Point mutations in a nanobody against an Arcobacteraceae acyl carrier protein

The most distinctive residue of this site is the serine of an Asp-Ser-Leu motif, where acyl carrier proteins normally bear their phosphopantetheine arm. The target is an acyl carrier protein from Arcobacteraceae, possibly one domain of it.

Target sequence: MENVDKRVLKVLKSINSIGNFENSNNFLVDGLVDSLDIIRLITLLETEFEISINALDIVPENFDSINSIIKLINSKN

Starting nanobody: QVQLQESGGGLVQPGGSLRLSCAASGSISDIIGIGWYRQPPGKQREWVATILIDGRTEYADSVKGRFAISRDNAKNTVYLQMNDLKPEDTAVYYCNAVTIFSRSWGQGTQVTVSS

This is the structural model for those sequences.
């Protein structure tokens, strides 16, 4: 298994290099990313994992934690 | 937090056009995207189109080439231009705002395509 969690964390750190994503239960509530960051995150995840994220996937629950992002990525493979 | 008001529905003949409007107010700075959904009589609500804050648009296959979604940032309004309307497009049309915390729905506007 590739280190998907580390690859997701790398993408998140490229958006907010000082964010404590590893210890957050909700990036949005904790203020680690904002609305424009979500759009940028989608683009970076599509590139990193060679997936397509559709408009219906763009809900806060899919992007609020590392585990949520991993679940979304896995749903596309 | 976000309030949405749809307008522009009505009765139109097959092949006709309508433009729906979705005016947003309240905590609009949190909006990630605005989408249109529809609920045909006796059927489940289905997705139609979405526009994201960066301008990216997506459409359901059933409306591609006939419907166009757009945004007027000065008016905080999203439009759905519906061309070449068919009886199967008959539905209550809802706009939906996706914010960083939740989704918000409007009250809906009826579109009826009938001879």
């Amino acid at each position: 298994m590739e280190n998907v969690d580390k690859r997701v964390l790398k993408v998140l750190k490229s958006i907010n290099s000082i964010g404590n994503f590893e210890n957050s239960n909700n990036f949005l509530v904790d203020g680690l990313v904002d609305s424009l960051d979500i759009i940028r995150l989608i683009t970076l995840l599509e590139t990193e994992f060679e997936i397509s994220i559709n408009a219906l996937d763009i809900v806060p629950e899919n992007f609020d934690s590392i585990n949520s992002i991993i679940k979304l990525i896995n749903s596309k493979n | 937090q976000v309030q949405l008001q749809e307008s522009g529905g009505g009765l139109v003949q097959p092949g006709g056009s309508l433009r729906l409007s979705c005016a947003a107010s309240g905590s609009i700075s949190d909006i990630i995207g605005i989408g249109w959904y529809r609920q045909p009589p006796g059927k489940q609500r289905e997705w139609v189109a979405t526009i994201l804050i960066d301008g990216r648009t997506e459409y359901a296959d059933s409306v591609k080439g006939r419907f166009a979604i757009s945004r007027d940032n000065a008016k905080n309004t999203v439009y759905l231009q519906m061309n070449d309307l068919k009886p199967e497009d008959t539905a209550v049309y809802y706009c939906n705002a996706v914010t960083i915390f939740s989704r918000s729905w409007g009250q809906g506007t009826q579109v009826t395509v009938s001879s």

Residues are numbered sequentially along each chain, without an antibody numbering scheme, which makes the target's serine Ser35. All structures and outcomes come from computational prediction, and none is measured in an experiment. Each variant is made from and compared with the template, the best design up to that point.

I100R, in CDR3, is predicted to impair binding severely. The binder's Ile100 rests against target Leu28 and Ser35, whereas the arginine variant cannot be placed reliably on the target. A long, charged side chain probably suits this partly nonpolar spot poorly, and isoleucine stays.

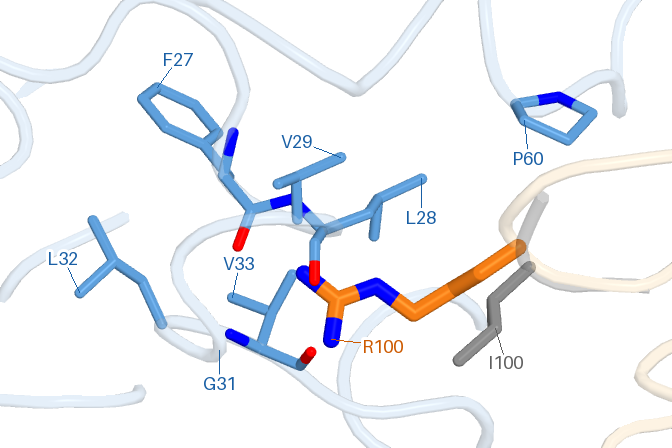
I100R overlaid on the template's pose near target Leu28, Val29, Val33 and Pro60, with the old side chain gray, the new one orange and target residues blue. Throughout, dashed lines are the polar contacts of just the one model drawn; the text goes by what most predictions agree on, which may be fewer bonds.

Predicted binding is diminished by I32D in CDR1. The binder's Ile32 lies against target Ser35 and Ile38, and with aspartate the complex has no dependable pose. The likely cost is bringing a carboxylate, which needs water or a polar partner, up to the hydrocarbon of Ile38. The mutation is dropped.

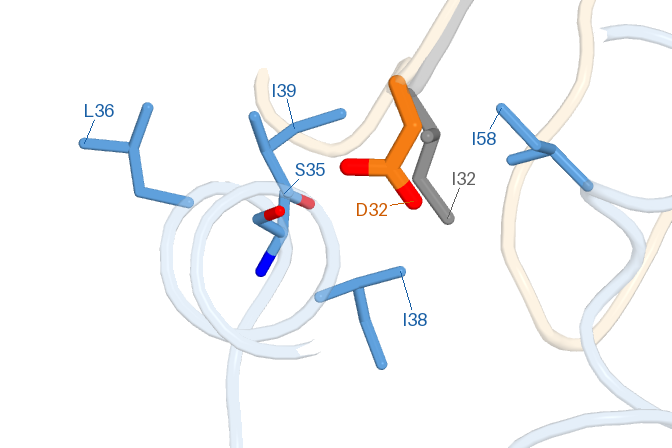
I32D overlaid on the template's pose, with target Ser35, Ile38 and Ile39.

S29A, also in CDR1, leaves predicted binding essentially unchanged. The binder's Ser29 only grazes target Ser35, while Ala29 forms a backbone hydrogen bond to it. Such a bond needs no particular side chain and brings no net gain here, so serine is retained.

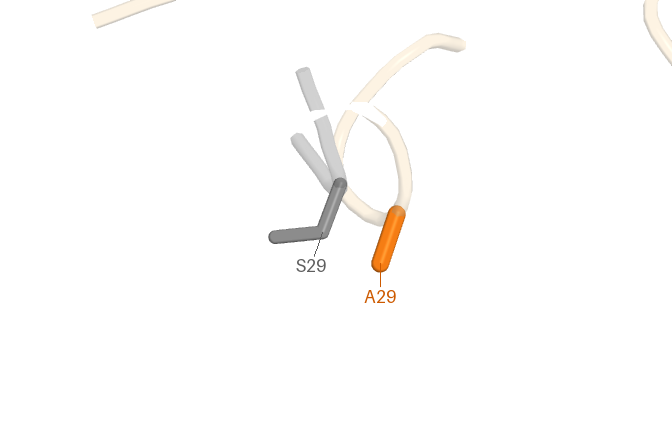
S29A, with no target residue close enough to be drawn.

V98L in CDR3 has no clear effect on predicted binding. Valine brushes target Ile58, Val59 and Pro60, and the longer leucine settles against the same residues. This nonpolar patch appears to accept the extra carbon without rewarding it. The template keeps Val98.

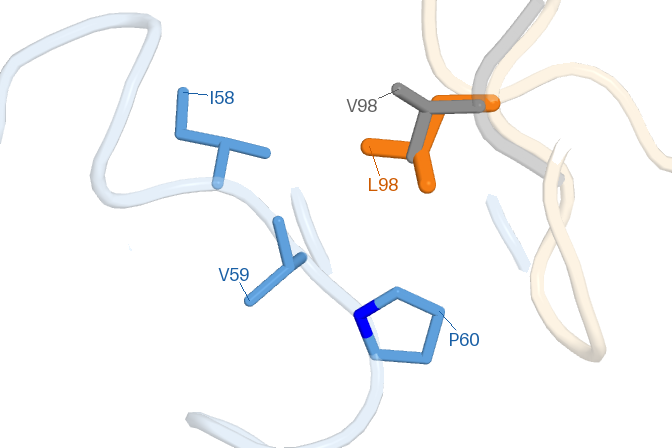
V98L beside target Ile58, Val59 and Pro60.

At the next CDR3 position, T99I is predicted to impair binding. Threonine makes only marginal contact with target Pro60, and the isoleucine variant has no well-defined placement. So small a contact does not explain the loss, and Thr99 remains.

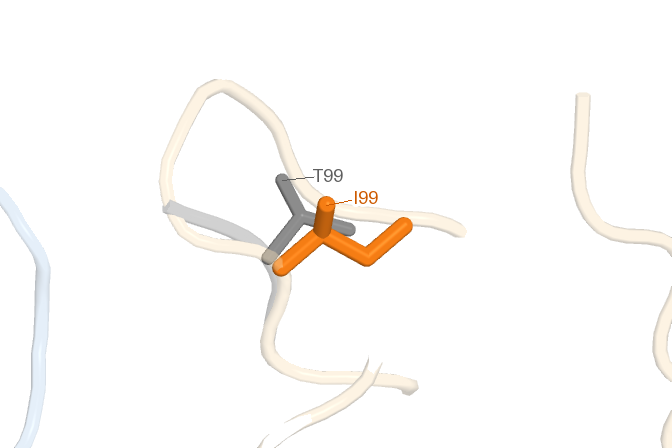
T99I, with no target residue near enough to be shown.

S102G in CDR3 is predicted to boost binding. Serine and glycine both just skim target Pro60, and the binder's Phe101 loses its contact with target Leu28, so the contacts do not account for the gain. Glycine may allow a loop conformation that is harder for serine to adopt. This variant becomes the template.

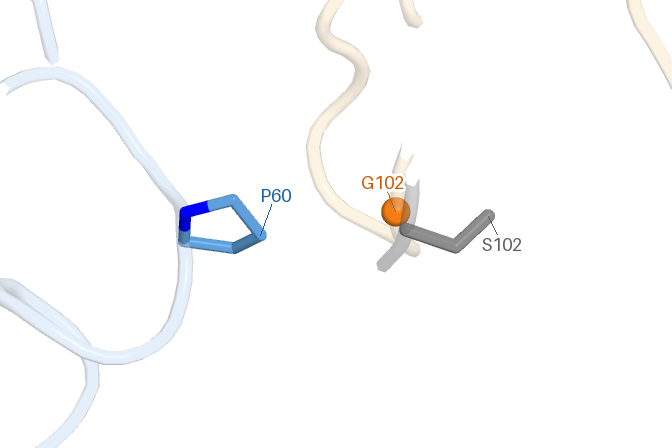
S102G next to target Pro60.

G102M sharply diminishes predicted binding. Methionine gives up the light touch on target Pro60 and finds no lasting partner, while the backbone hydrogen bond to target Ser35 passes from the binder's Ser29, which makes it in this template, to its Asp30. With glycine ahead of both serine and methionine, the position seems to favor minimal bulk or a flexible backbone. Gly102 is kept.

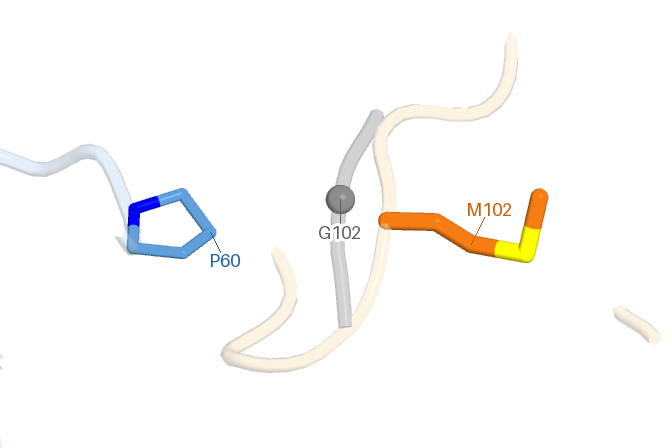
G102M near target Pro60.

In CDR2, I53T is predicted to diminish binding. The binder's Ile53 covers Ser35, Leu36 and Ile39 along a target helix, but threonine retains only a faint contact with Ile39. The smaller, more polar side chain presumably leaves this hydrophobic surface poorly covered, and it is not adopted.

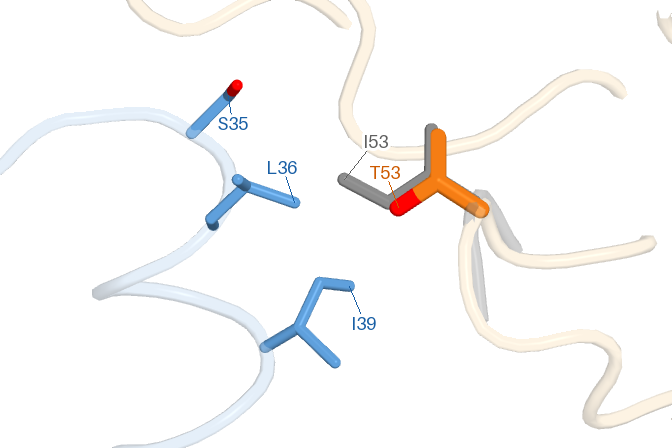
I53T facing target Ser35, Leu36 and Ile39.

A large loss of predicted binding follows from I53Y. In place of isoleucine's fit against target Ser35, Leu36 and Ile39, tyrosine yields no trustworthy arrangement of the complex. Since threonine also falls short, the position appears to need a particular size and shape, which a broad aromatic ring exceeds. Ile53 stays in the binder.

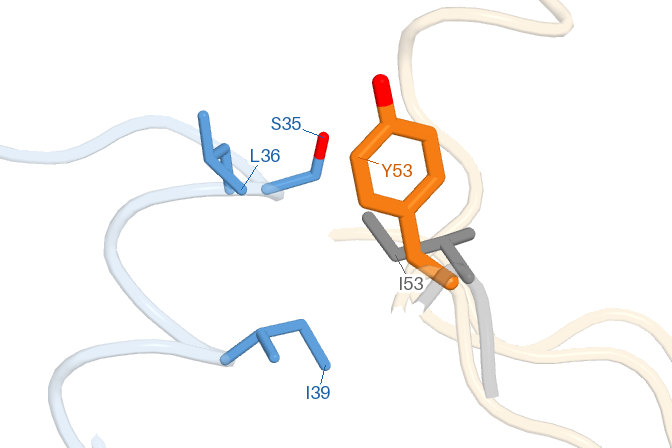
I53Y with target Ser35, Leu36 and Ile39.

E58H in CDR2 is predicted to impair binding. The binder's Glu58 lies against target Asn54 and Ala55 and hydrogen-bonds to the Ala55 backbone. Histidine still touches Ala55 but loses both the bond and Asn54, perhaps because its ring cannot match the reach and geometry of a flexible carboxylate. Glutamate is retained.

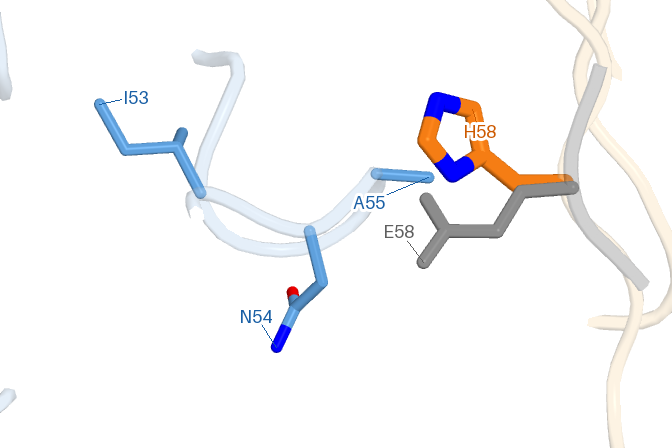
E58H beside target Ile53, Asn54 and Ala55.

L52K, again in CDR2, is predicted to diminish binding greatly. The binder's Leu52 nestles against target Ile39 and Ile58, and the lysine variant finds no reliable pose. Burying a charged amine between isoleucines is probably too costly, even with target Glu46 nearby. The template is unchanged.

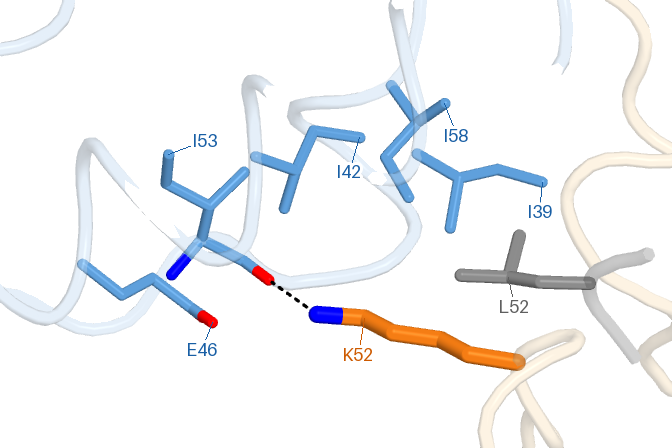
L52K among target Ile39, Ile42, Glu46 and Ile58.

T99W in CDR3 impairs predicted binding. Where threonine merely grazes target Pro60, tryptophan spreads across Leu28, Ile38, Ile58, Val59, Pro60 and Phe63. The binder's Ile32 also gains target Ile39 and its Val98 gains target Ile58, although its Ser29 loses the backbone hydrogen bond to Ser35. A broader interface is thus not necessarily a better one. As isoleucine also fares worse, larger hydrophobic residues here may disturb how the loop sits, and Thr99 is kept.

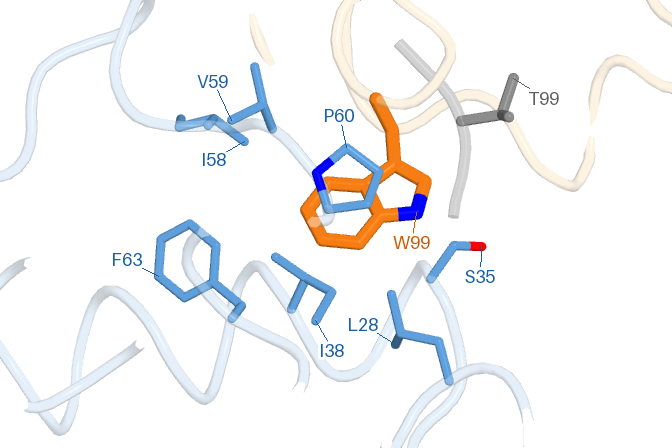
T99W with target Leu28, Ile38, Ile58, Val59, Pro60 and Phe63.

I100L is predicted to improve binding. In the current template, this CDR3 isoleucine contacts only target Ser35, whereas leucine reaches Asp34 as well. The two residues are isomers, so the gain plausibly comes from shape, with leucine branching farther from the backbone and fitting the start of the target helix better. The new template carries S102G+I100L.

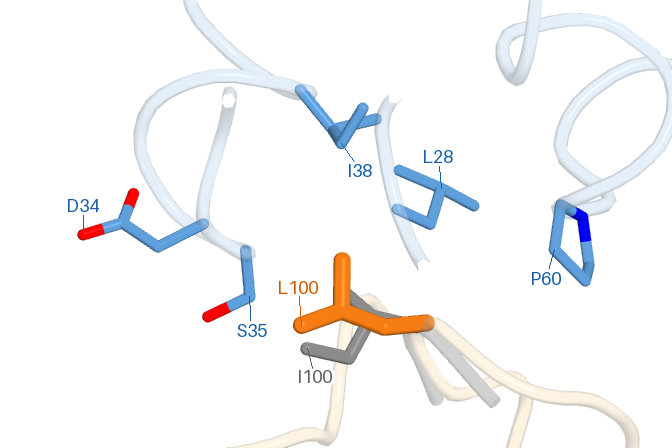
I100L near target Leu28, Asp34, Ser35 and Ile38.

With L100G, binding is predicted to be greatly impaired. The side chain that meets target Asp34 and Ser35 is gone, and the nanobody no longer takes up a convincing position. Taken with the arginine result, this suggests a need for a medium-sized, nonpolar side chain. Leu100 stays.

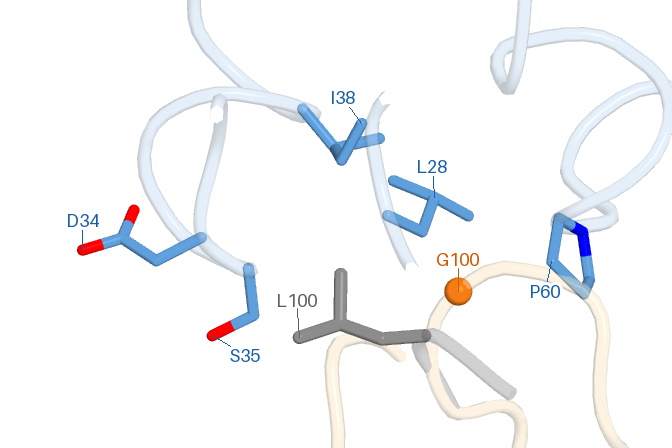
L100G overlaid on the template's pose, with target Leu28, Asp34, Ser35 and Ile38.

L52V in CDR2 is predicted to diminish binding substantially. Valine keeps target Ile58 but trades Ile39 for Ala55, and the binder's Ile32 and Ile53 both lose target Ser35. The binder's Arg56 gives up a hydrogen bond to target Thr43, instead bonding to the backbone of target Ile53 and lying against target Ala55 and Ile58. These changes suggest that the shorter side chain lets the nanobody shift away from the Ser35 helix. Leucine, which is longer than valine and lacks lysine's charge, is retained.

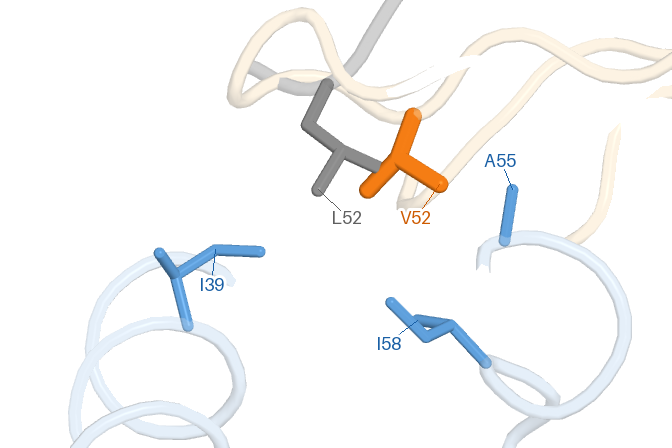
L52V with target Ile39, Ala55 and Ile58.

Binding is predicted to improve with G33S in CDR1. Neither glycine nor serine has a persistent contact with the target, so the contacts offer no explanation. Serine may restrict the backbone and steady the neighboring Ile32 of the binder. The template becomes S102G+I100L+G33S.

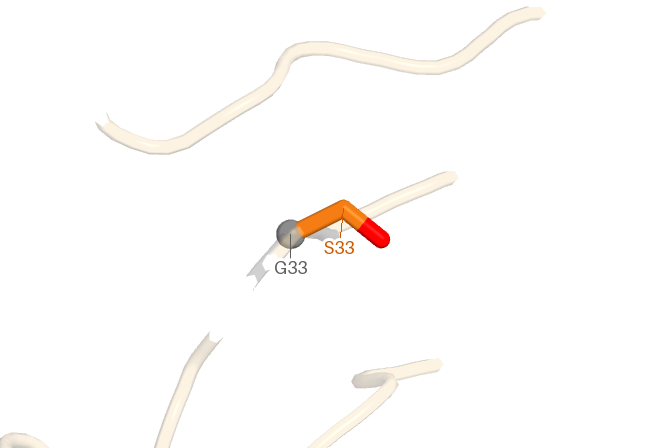
G33S, with no target residue within drawing range.

R56Y in CDR2 makes little difference to predicted binding. The binder's Arg56 forms a salt bridge with target Glu46, while tyrosine holds no consistent contact. The bridge therefore seems to add little, as is common for ion pairs that compete with water. With nothing gained, arginine remains.

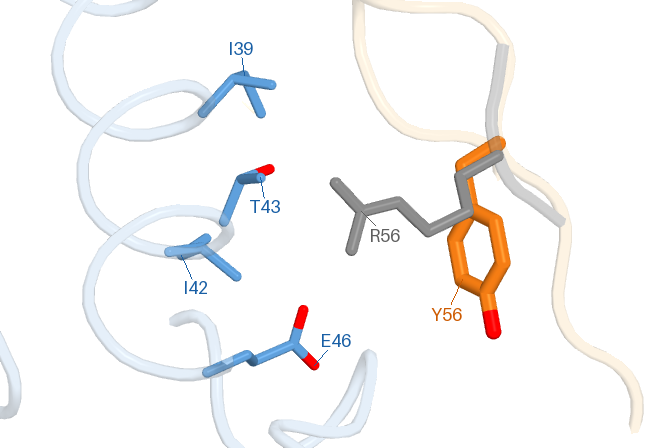
R56Y near target Ile39, Ile42, Thr43 and Glu46.

I53Q in CDR2 is predicted to impair binding. Glutamine keeps target Ile39 and forms a hydrogen bond to Ser35, but loses isoleucine's nonpolar contact with Ser35 and Leu36. The bond apparently does not make up for that coverage. As with threonine and tyrosine, the template keeps isoleucine.

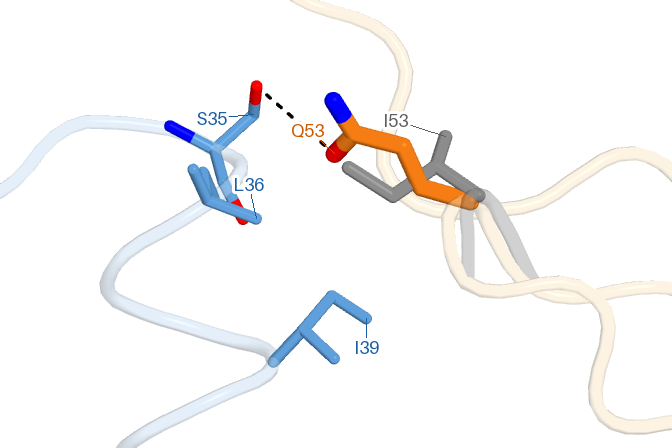
I53Q facing target Ser35, Leu36 and Ile39.

The best design overall is G33S+I100L+S102G. It is predicted to bind far better than the starting nanobody, and its interface is modelled with confidence.

Final sequence: QVQLQESGGGLVQPGGSLRLSCAASGSISDIISIGWYRQPPGKQREWVATILIDGRTEYADSVKGRFAISRDNAKNTVYLQMNDLKPEDTAVYYCNAVTLFGRSWGQGTQVTVSS

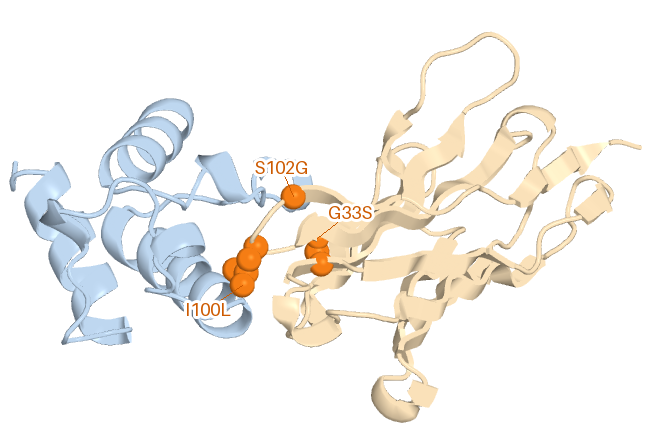
The whole final complex, with the target pale blue, the binder pale orange and the side chains that differ from the start as orange spheres.

For this target, the predictions favor well-fitted aliphatic side chains around the helix bearing Ser35. On the binder, these are Ile32 against target Ser35 and Ile38, Leu52 against target Ile39 and Ile58, Ile53 along target Ser35, Leu36 and Ile39, and Leu100 at target Asp34 and Ser35. Glutamate is preferred to histidine at binder position 58, where it hydrogen-bonds to the backbone of target Ala55. The binder's Trp47, Thr50, Asp54 and Phe101 also meet the target, at Leu56, Ala55, Ile39 and Leu28 respectively, but their importance is untested. Residues with little or no contact matter too, with serine favored at binder position 33, threonine at 99 and glycine at 102, while positions 29, 56 and 98 tolerate the substitutions tried.

The predictions argue against charge at binder positions 32, 52 and 100, smaller side chains at 52 and 100, polar or aromatic replacements at 53, and added bulk at 99 and 102, even where that bulk touches more of the target.